# Designing a minibinder against interleukin 26 from Cyprinoidei

The target is interleukin 26 from Cyprinoidei, and the binder is a 77-residue minibinder.

Target sequence, which may be one domain of the protein: MRIVTLLTLCAVLWCSQGRKQEECLNQHITPPMIKDMMETSELIQKSLPKDNAPFHRILGKLKNCSKKLNVADFKRILEIYNEHVFQKLWKNNSQQLPKMFMGSFLRLKYKMEICETEGSQTLSLCGEENLKTIEDTIKMLQPKSLLKAQSEFRQVLVWISIAMDKSRTHEIH

Starting binder sequence: NIQEILDRILDALDEILEILNEILDALEEANREGGSPEIEEAIEAVKEAIRAVADITYKVLNIDYDLELIIHYWEKQ

The two are predicted to dock like this:
Amino acid sequence: MRIVTLLTLCAVLWCSQGRKQEECLNQHITPPMIKDMMETSELIQKSLPKDNAPFHRILGKLKNCSKKLNVADFKRILEIYNEHVFQKLWKNNSQQLPKMFMGSFLRLKYKMEICETEGSQTLSLCGEENLKTIEDTIKMLQPKSLLKAQSEFRQVLVWISIAMDKSRTHEIH
Amino acid sequence: NIQEILDRILDALDEILEILNEILDALEEANREGGSPEIEEAIEAVKEAIRAVADITYKVLNIDYDLELIIHYWEKQ
Repeated sequence: MRIVTLLTLCAVLWCSQGRKQEECLNQHITPPMIKDMMETSELIQKSLPKDNAPFHRILGKLKNCSKKLNVADFKRILEIYNEHVFQKLWKNNSQQLPKMFMGSFLRLKYKMEICETEGSQTLSLCGEENLKTIEDTIKMLQPKSLLKAQSEFRQVLVWISIAMDKSRTHEIH
Repeated sequence: NIQEILDRILDALDEILEILNEILDALEEANREGGSPEIEEAIEAVKEAIRAVADITYKVLNIDYDLELIIHYWEKQ
């Protein structure tokens, strides 16, 4: 068997697995769901008191490689936000906006877990290099980091929306 | 490139916030060692500056998020 034939088969299998994960996102997550979460997150941000807030953009290191983020990366980001941000901010909160947001967030996290399980991808290089540092920064700077991280979650929703749109574009062709 | 400009602005705002917090910490330490009305006035002025810079940072972040979506959809056309 020629080495070129093996490399071609490996490339085809790799592309097929990546496309399957992106198709999963579009099957389980809808643009209206993401839009509603962005609007709710913005309303929560506007309702919070402005104080001597965060020093640094927590997600800033992901921006240069955000186009390379995959489902495994998004799952990990949502896990970090659940455990270190939203549960700490709003565990047992009965106010309407945080309660609505948490419901939608947990559904998003569950759908991402389904799609990560269906795929075989691991963290991207972007995720491997940066997500541990982001998690440690959030943990080290608490409680100041909680509101800052919450305000940056809209960035995660933007990246997910872009990933979903790229999958839709490929399906049309 | 607009997104790089916004990132540089956000980096500068973060640096300003860090400096202001260091100044606040030094003023609060000086106030504990032997305060004065002037030190207390300086503390309140620095706190006001921190709030203003933090507010600007949030506004720039929201513009940056919206712009990322706009550029993505524009490039598809």

The complexes described here are computed models, and every effect on binding is an estimate drawn from them; none has been tested in the laboratory.

## 1. D14L and R51Q

The first trial combined two substitutions, D14L on the binder's helix 1 and R51Q on its helix 2. The pair was predicted to be harmless but no improvement, so the starting design remained the incumbent. Asp14 had rested against the target's Phe55, and Leu14 kept that contact while adding one to the target's Arg57. Binder Arg51 had made only marginal contact with the target's Lys50 and Asn52; Gln51 lay against Lys50 and hydrogen-bonded to the backbone of Asp51. Elsewhere, binder residues Leu61 and Leu69 lost contacts with the target's Arg57 and Met38. These losses may have offset the local gains.

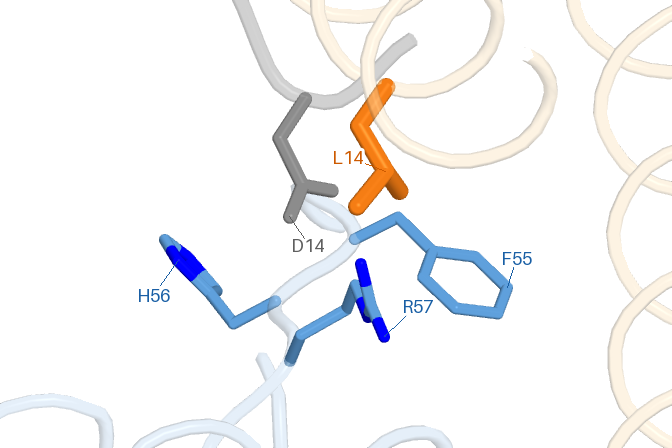
Close-up of D14L, with the old side chain in gray, the new one in orange and the target's Phe55, His56 and Arg57 in blue. Each close-up shows one of several predicted models, with close polar atoms joined by dashes; only those that persist from model to model count as bonds in the text.

## 2. N21L and I50R

This trial paired N21L, on helix 1 of the binder, with I50R, on helix 2. The two together scored level with the incumbent in the prediction, and the starting design was kept again. Asn21 had only grazed the target's Asn52, and Leu21 had no steady contact at all. Ile50 had sat against the same Asn52, whereas Arg50 made only slight contact with Asn52 and Ala53. Neither original side chain had a strong interaction to lose, which may be why the predicted effect was so small.

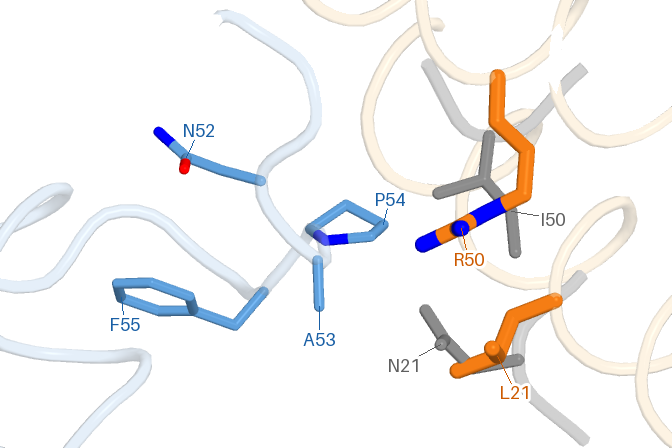
Close-up of N21L and I50R, with the target's Asn52, Ala53, Pro54 and Phe55 drawn.

## 3. N21H and T57F

Here N21H on helix 1 was joined by T57F on helix 2, a position with no steady target contact until then. The double substitution was predicted to bind more tightly than the incumbent and replaced it. His21 reached the target's Asn52 and Phe55 and hydrogen-bonded to the backbone of Ala53. Phe57 lay against the target's Arg57 and Lys148. Binder Asp14 also gained a salt bridge with Lys148. A plausible reading is that two nearly idle positions were put to work by larger side chains, one of them polar and one aromatic. The trial cannot say how much each contributed.

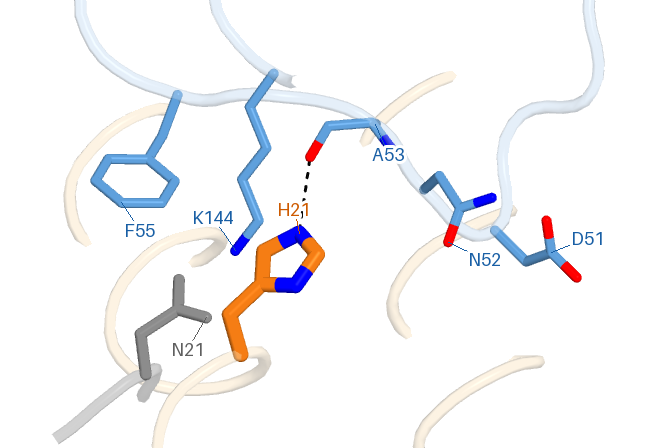
Close-up of N21H, with the target's Asp51, Asn52, Ala53, Phe55 and Lys144 drawn.

## 4. L10M and Y65R

L10M on helix 1 and Y65R on helix 2 were tried together. The predicted effect was neutral, and the incumbent stood. Met10 kept the contact that Leu10 had made with the target's Arg57. At position 65, tyrosine had touched the target's Arg154 and Gln155 and hydrogen-bonded to the backbone of Ser151. Arg65 held the first two contacts and added Val158, but lost that hydrogen bond and brought a positive charge close to Arg154. The repulsion between like charges may have cancelled the benefit of the extra contact.

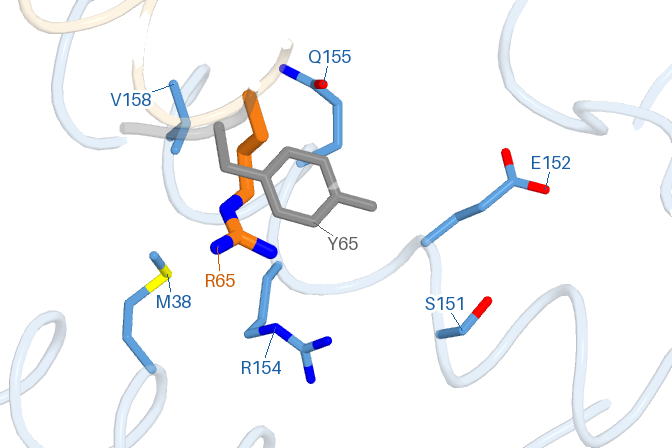
Close-up of Y65R, with the target's Met38, Ser151, Glu152, Arg154, Gln155 and Val158 drawn.

## 5. F57M

F57M, on helix 2, was made alone and so tested the new phenylalanine directly. It came out behind the incumbent in the prediction and was dropped. Phe57 had lain against the target's Arg57 and Lys148; Met57 left both and touched Phe55 instead. Binder Asp14 lost its salt bridge with Lys148 in the same model. Methionine is also nonpolar but lacks an aromatic ring, and the ring may be what suits a surface with two positively charged side chains.

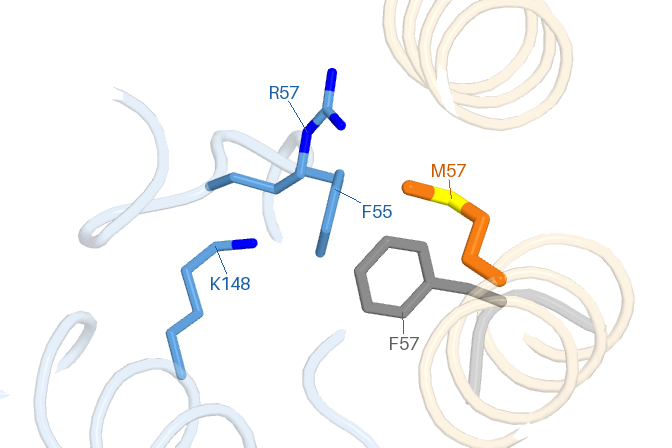
Close-up of F57M, with the target's Phe55, Arg57 and Lys148 drawn.

## 6. E18I

The single substitution E18I changed a charged residue on helix 1 to a nonpolar one. It scored above the incumbent in the prediction and was carried forward. Glu18 had rested against the target's Phe55, and Ile18 covered both Phe55 and the neighboring Pro54. A nonpolar side chain probably suits these two nonpolar residues better than an acid does. The model also lost some contacts, including one between binder Phe57 and the target's Lys148, but the net predicted effect was positive.

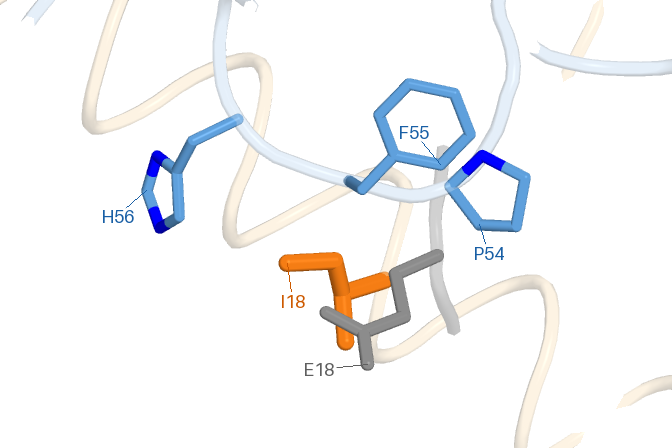
Close-up of E18I, with the target's Pro54, Phe55 and His56 drawn.

## 7. I18W and D66W

This trial placed two tryptophans, I18W on helix 1 and D66W on helix 2. Together they were predicted to be strongly harmful, and the incumbent was retained. Trp18 kept the contact with the target's Phe55 but lost the one with Pro54. Asp66 had formed a salt bridge with the target's Arg154; Trp66 gave that up and lay against Met38. Loss of the charge pairing is a likely part of the damage, although the trial does not separate the two positions.

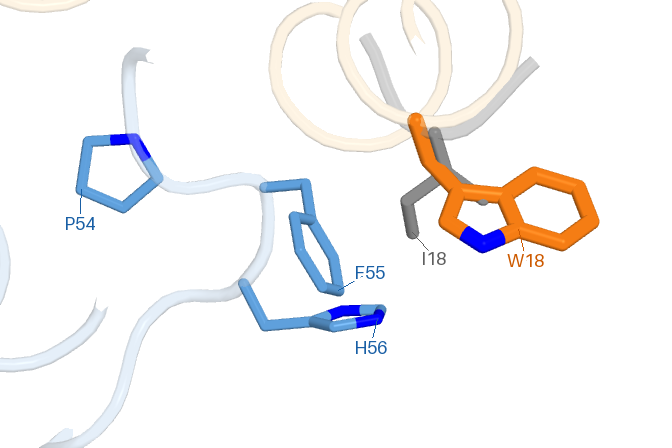
Close-up of I18W, with the target's Pro54, Phe55 and His56 drawn.

## 8. K76R

K76R exchanged one positively charged residue for another near the end of helix 2. It was predicted to be helpful and became part of the incumbent. Lys76 had formed a salt bridge with the target's Asp165 and a hydrogen bond with Thr169, and Arg76 kept both. The listed contacts do not explain the gain, since the only difference was a lost packing contact with Thr169. What they do show is that the positive charge opposite Asp165 was preserved.

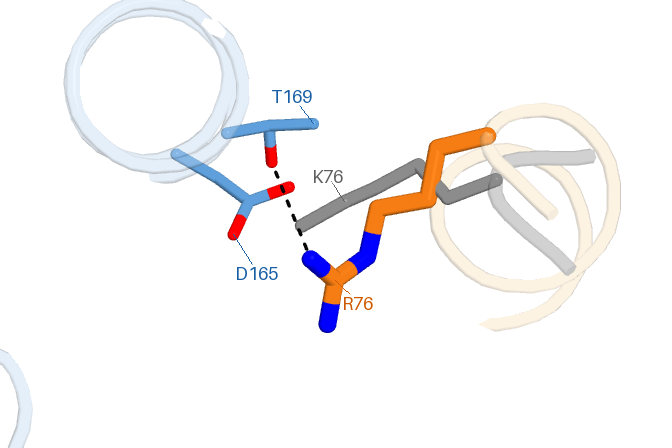
Close-up of K76R, with the target's Asp165 and Thr169 drawn.

## 9. I18L and Y73F

I18L on helix 1 was combined with Y73F on helix 2. The pair was predicted to bind more weakly than the incumbent, which therefore stayed in place. Ile18 had touched the target's Pro54 and Phe55, while Leu18 touched only Pro54. Phe73 kept the contact that Tyr73 had made with the target's Asp165, but without the polar hydroxyl. The narrower coverage by Leu18 may account for some of the loss; the share belonging to each substitution is unknown.

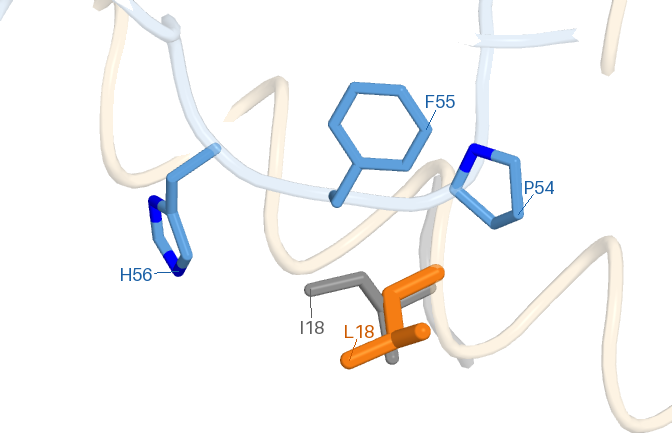
Close-up of I18L, with the target's Pro54, Phe55 and His56 drawn.

## 10. D11E and A54M

D11E lengthened an acid on helix 1, and A54M enlarged a small residue on helix 2. The combination scored far below the incumbent in the prediction and was discarded. Glu11 kept the salt bridge that Asp11 had made with the target's Arg57 and added a hydrogen bond to His56. Ala54 had touched the target's Lys50 and Asn52, but Met54 reached only Lys50. Methionine may be too bulky to sit close to Asn52, though such a large predicted loss goes beyond what these contacts show.

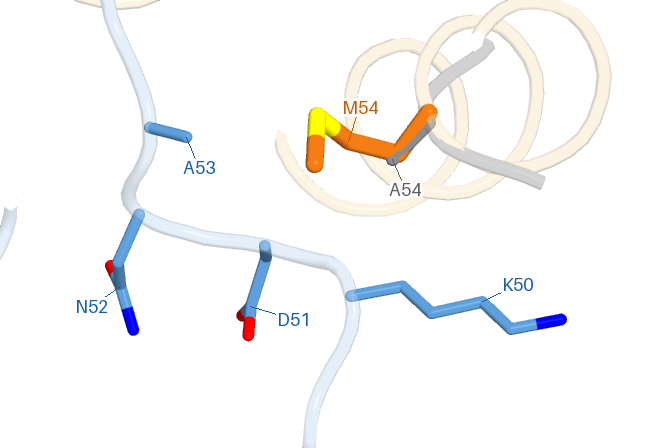
Close-up of A54M, with the target's Lys50, Asp51, Asn52 and Ala53 drawn.

## 11. H72I

H72I, on helix 2, replaced a polar aromatic residue with a nonpolar aliphatic one. The predicted effect was negative, and the incumbent was unchanged. His72 had lain against the target's Ile162, Asp165 and Lys166 and hydrogen-bonded to Asp165. Ile72 lost all of these and touched Ser161 instead. Isoleucine's side chain cannot hydrogen-bond, so it probably suits a site beside an acid poorly. Several contacts farther along the helix also disappeared, including the salt bridge between binder Asp64 and the target's Lys63.

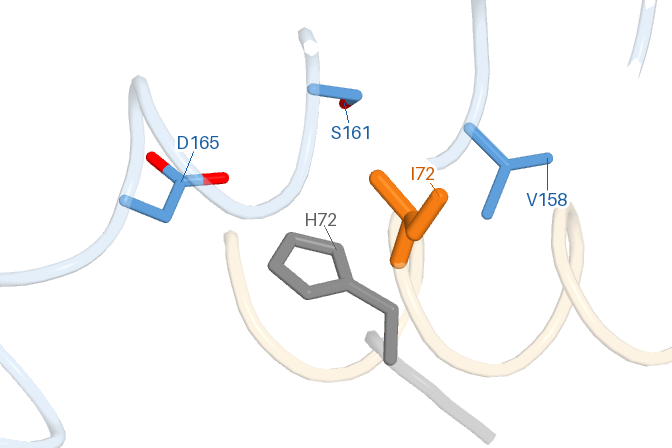
Close-up of H72I, the old binder laid onto the new pose, with the target's Val158, Ser161 and Asp165 drawn.

## 12. D14Q and I50L

D14Q on helix 1 was tried with I50L on helix 2. This pair was predicted to be far more harmful than helpful, and the incumbent held. Asp14 had formed a salt bridge with the target's Lys148 and a hydrogen bond to the backbone of Arg57. Gln14 hydrogen-bonded to the backbone of Phe55 instead and, having no charge, could not replace the salt bridge. That loss probably mattered, since residue 50 made only marginal contact before and after. Even so, the two substitutions were not tested apart.

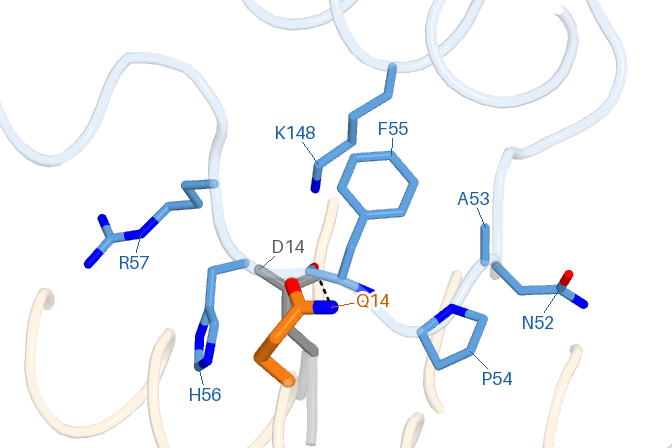
Close-up of D14Q, with the target's Asn52, Ala53, Pro54, Phe55, His56, Arg57 and Lys148 drawn.

## 13. Y65Q

Y65Q, on helix 2, was made alone. It came out ahead of the incumbent in the prediction and took its place. Tyr65 had touched the target's Arg154 and Gln155 and hydrogen-bonded to the backbone of Ser151. Gln65 kept both contacts and exchanged that hydrogen bond for one to Arg154. An uncharged polar side chain may fit here because it can hydrogen-bond to Arg154 without the repulsion expected of the arginine tried earlier.

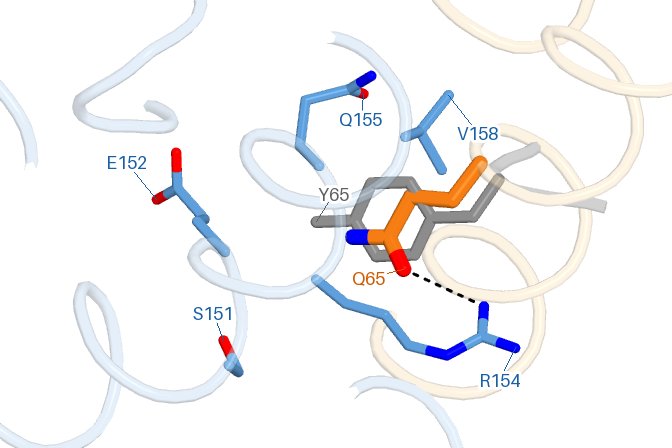
Close-up of Y65Q, with the target's Ser151, Glu152, Arg154, Gln155 and Val158 drawn.

## 14. D7N and D66P

D7N on helix 1 and D66P on helix 2 each removed an acid. Together they were predicted to bind much more weakly than the incumbent, which was kept. Asp7 had formed salt bridges with the target's Arg57 and Lys63, and Asp66 had formed one with Arg154. The model of the double mutant was too uncertain to assign new contacts at either position. Both substitutions removed negative charge facing basic residues, and proline also tends to disrupt a helix, so either could have contributed.

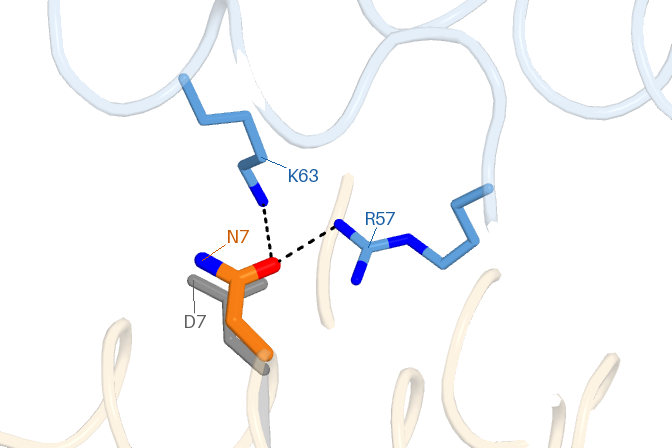
Close-up of D7N, with the target's Arg57 and Lys63 drawn.

## 15. D55E and Y58F

Two conservative substitutions on helix 2, D55E and Y58F, made up this trial. The prediction put them level with the incumbent, and nothing was carried forward. Asp55 had made only slight contact with the target's Lys50, and Glu55 made none that was steady. Tyr58 had lain against the target's Gln45, Asn52 and Ser151, with a hydrogen bond to Asn52. Phe58 kept the three contacts and lost the hydrogen bond. The retained aromatic ring may explain why so little changed.

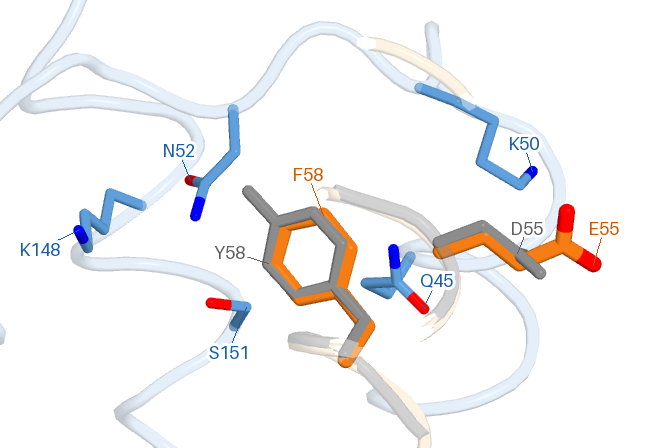
Close-up of D55E and Y58F, with the target's Gln45, Lys50, Asn52, Lys148 and Ser151 drawn.

## 16. N62H

N62H, on helix 2, was predicted to be neutral, and the incumbent remained. Asn62 had touched the target's Glu42 and hydrogen-bonded to it, while its backbone hydrogen-bonded to Arg154. His62 kept the bond to Glu42 and added side-chain contact with Arg154. Binder residues Phe57 and Leu61, however, lost contacts with the target's Lys148 and Ser151. Both side chains are polar and can hydrogen-bond to Glu42, which may be why they scored alike.

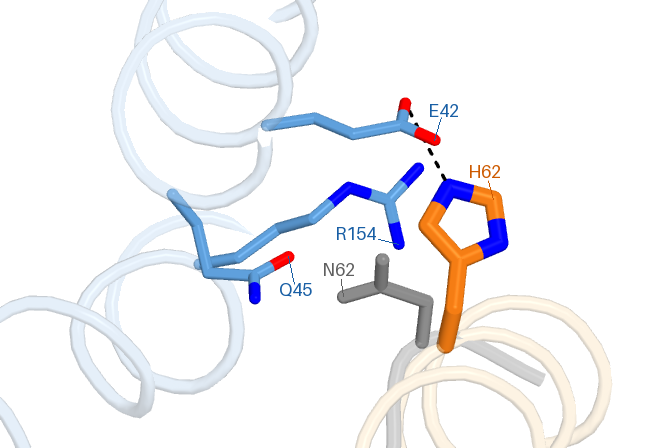
Close-up of N62H, with the target's Glu42, Gln45 and Arg154 drawn.

## 17. E15D and A54S

E15D shortened an acid on helix 1, and A54S added a hydroxyl on helix 2. The pair was predicted to be helpful and became the new incumbent. Glu15 had lain against the target's His56, and Asp15 hydrogen-bonded to it. Ser54 kept the contacts of Ala54 with the target's Lys50 and Asn52, added Asp51, and hydrogen-bonded to the backbone of Asn52. Serine is small and polar, which may suit this spot, but the gain cannot be divided between the two substitutions.

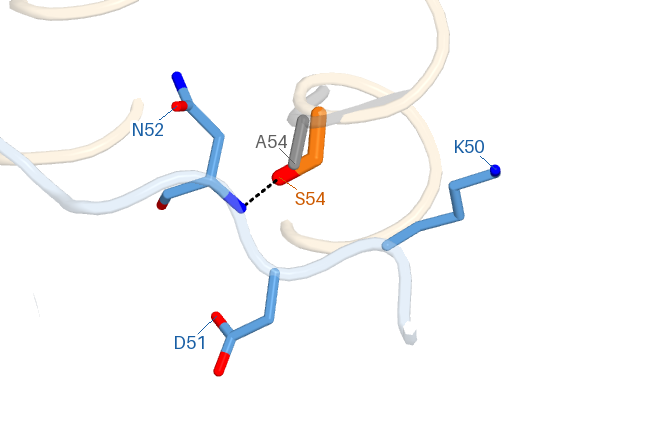
Close-up of A54S, with the target's Lys50, Asp51 and Asn52 drawn.

## The final design

The incumbent after trial 17 was the best design overall, and it was predicted to bind far more tightly than the start. It carried E15D, E18I, N21H, A54S, T57F, Y65Q and K76R.

Final binder sequence: NIQEILDRILDALDDILIILHEILDALEEANREGGSPEIEEAIEAVKEAIRAVSDIFYKVLNIDQDLELIIHYWERQ

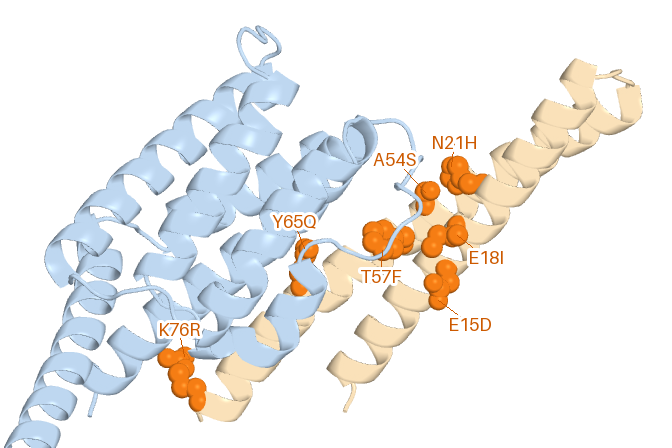
The whole final complex, with the target in pale blue, the binder in pale orange and the side chains that differ from the start as orange spheres.

## What this target wants from a binder

The predictions favor a binder whose charges oppose those of the target. On helix 1, Asp7, Asp11 and Asp14 face the target's Arg57, Lys63 and Lys148; on helix 2, Asp66 faces Arg154. Replacing Asp7, Asp14 or Asp66 is best avoided, although their large predicted losses all came in paired trials, and D14L was neutral before the salt bridge with Lys148 had formed. Near the end of helix 2 the pattern reverses: a positive residue at 76, preferably arginine, suits the target's Asp165.

The target's loop from Lys50 to Arg57 asks for closely fitted side chains. Position 18 favors isoleucine over glutamate against Pro54 and Phe55, and leucine and tryptophan fared worse there in paired trials. Position 57 favors phenylalanine over methionine. Histidine at 21, and a small residue such as serine at 54, look favorable, though neither was tested alone.

Along the rest of helix 2, the predictions favor glutamine at 65, near Arg154, and histidine at 72, beside Asp165. Position 58 appears to need an aromatic ring more than a hydroxyl, and position 62 accepts asparagine or histidine. The main things to avoid are a positive charge near Arg154, a nonpolar aliphatic residue at 72 and, more tentatively, proline within helix 2 or a bulky side chain at 54.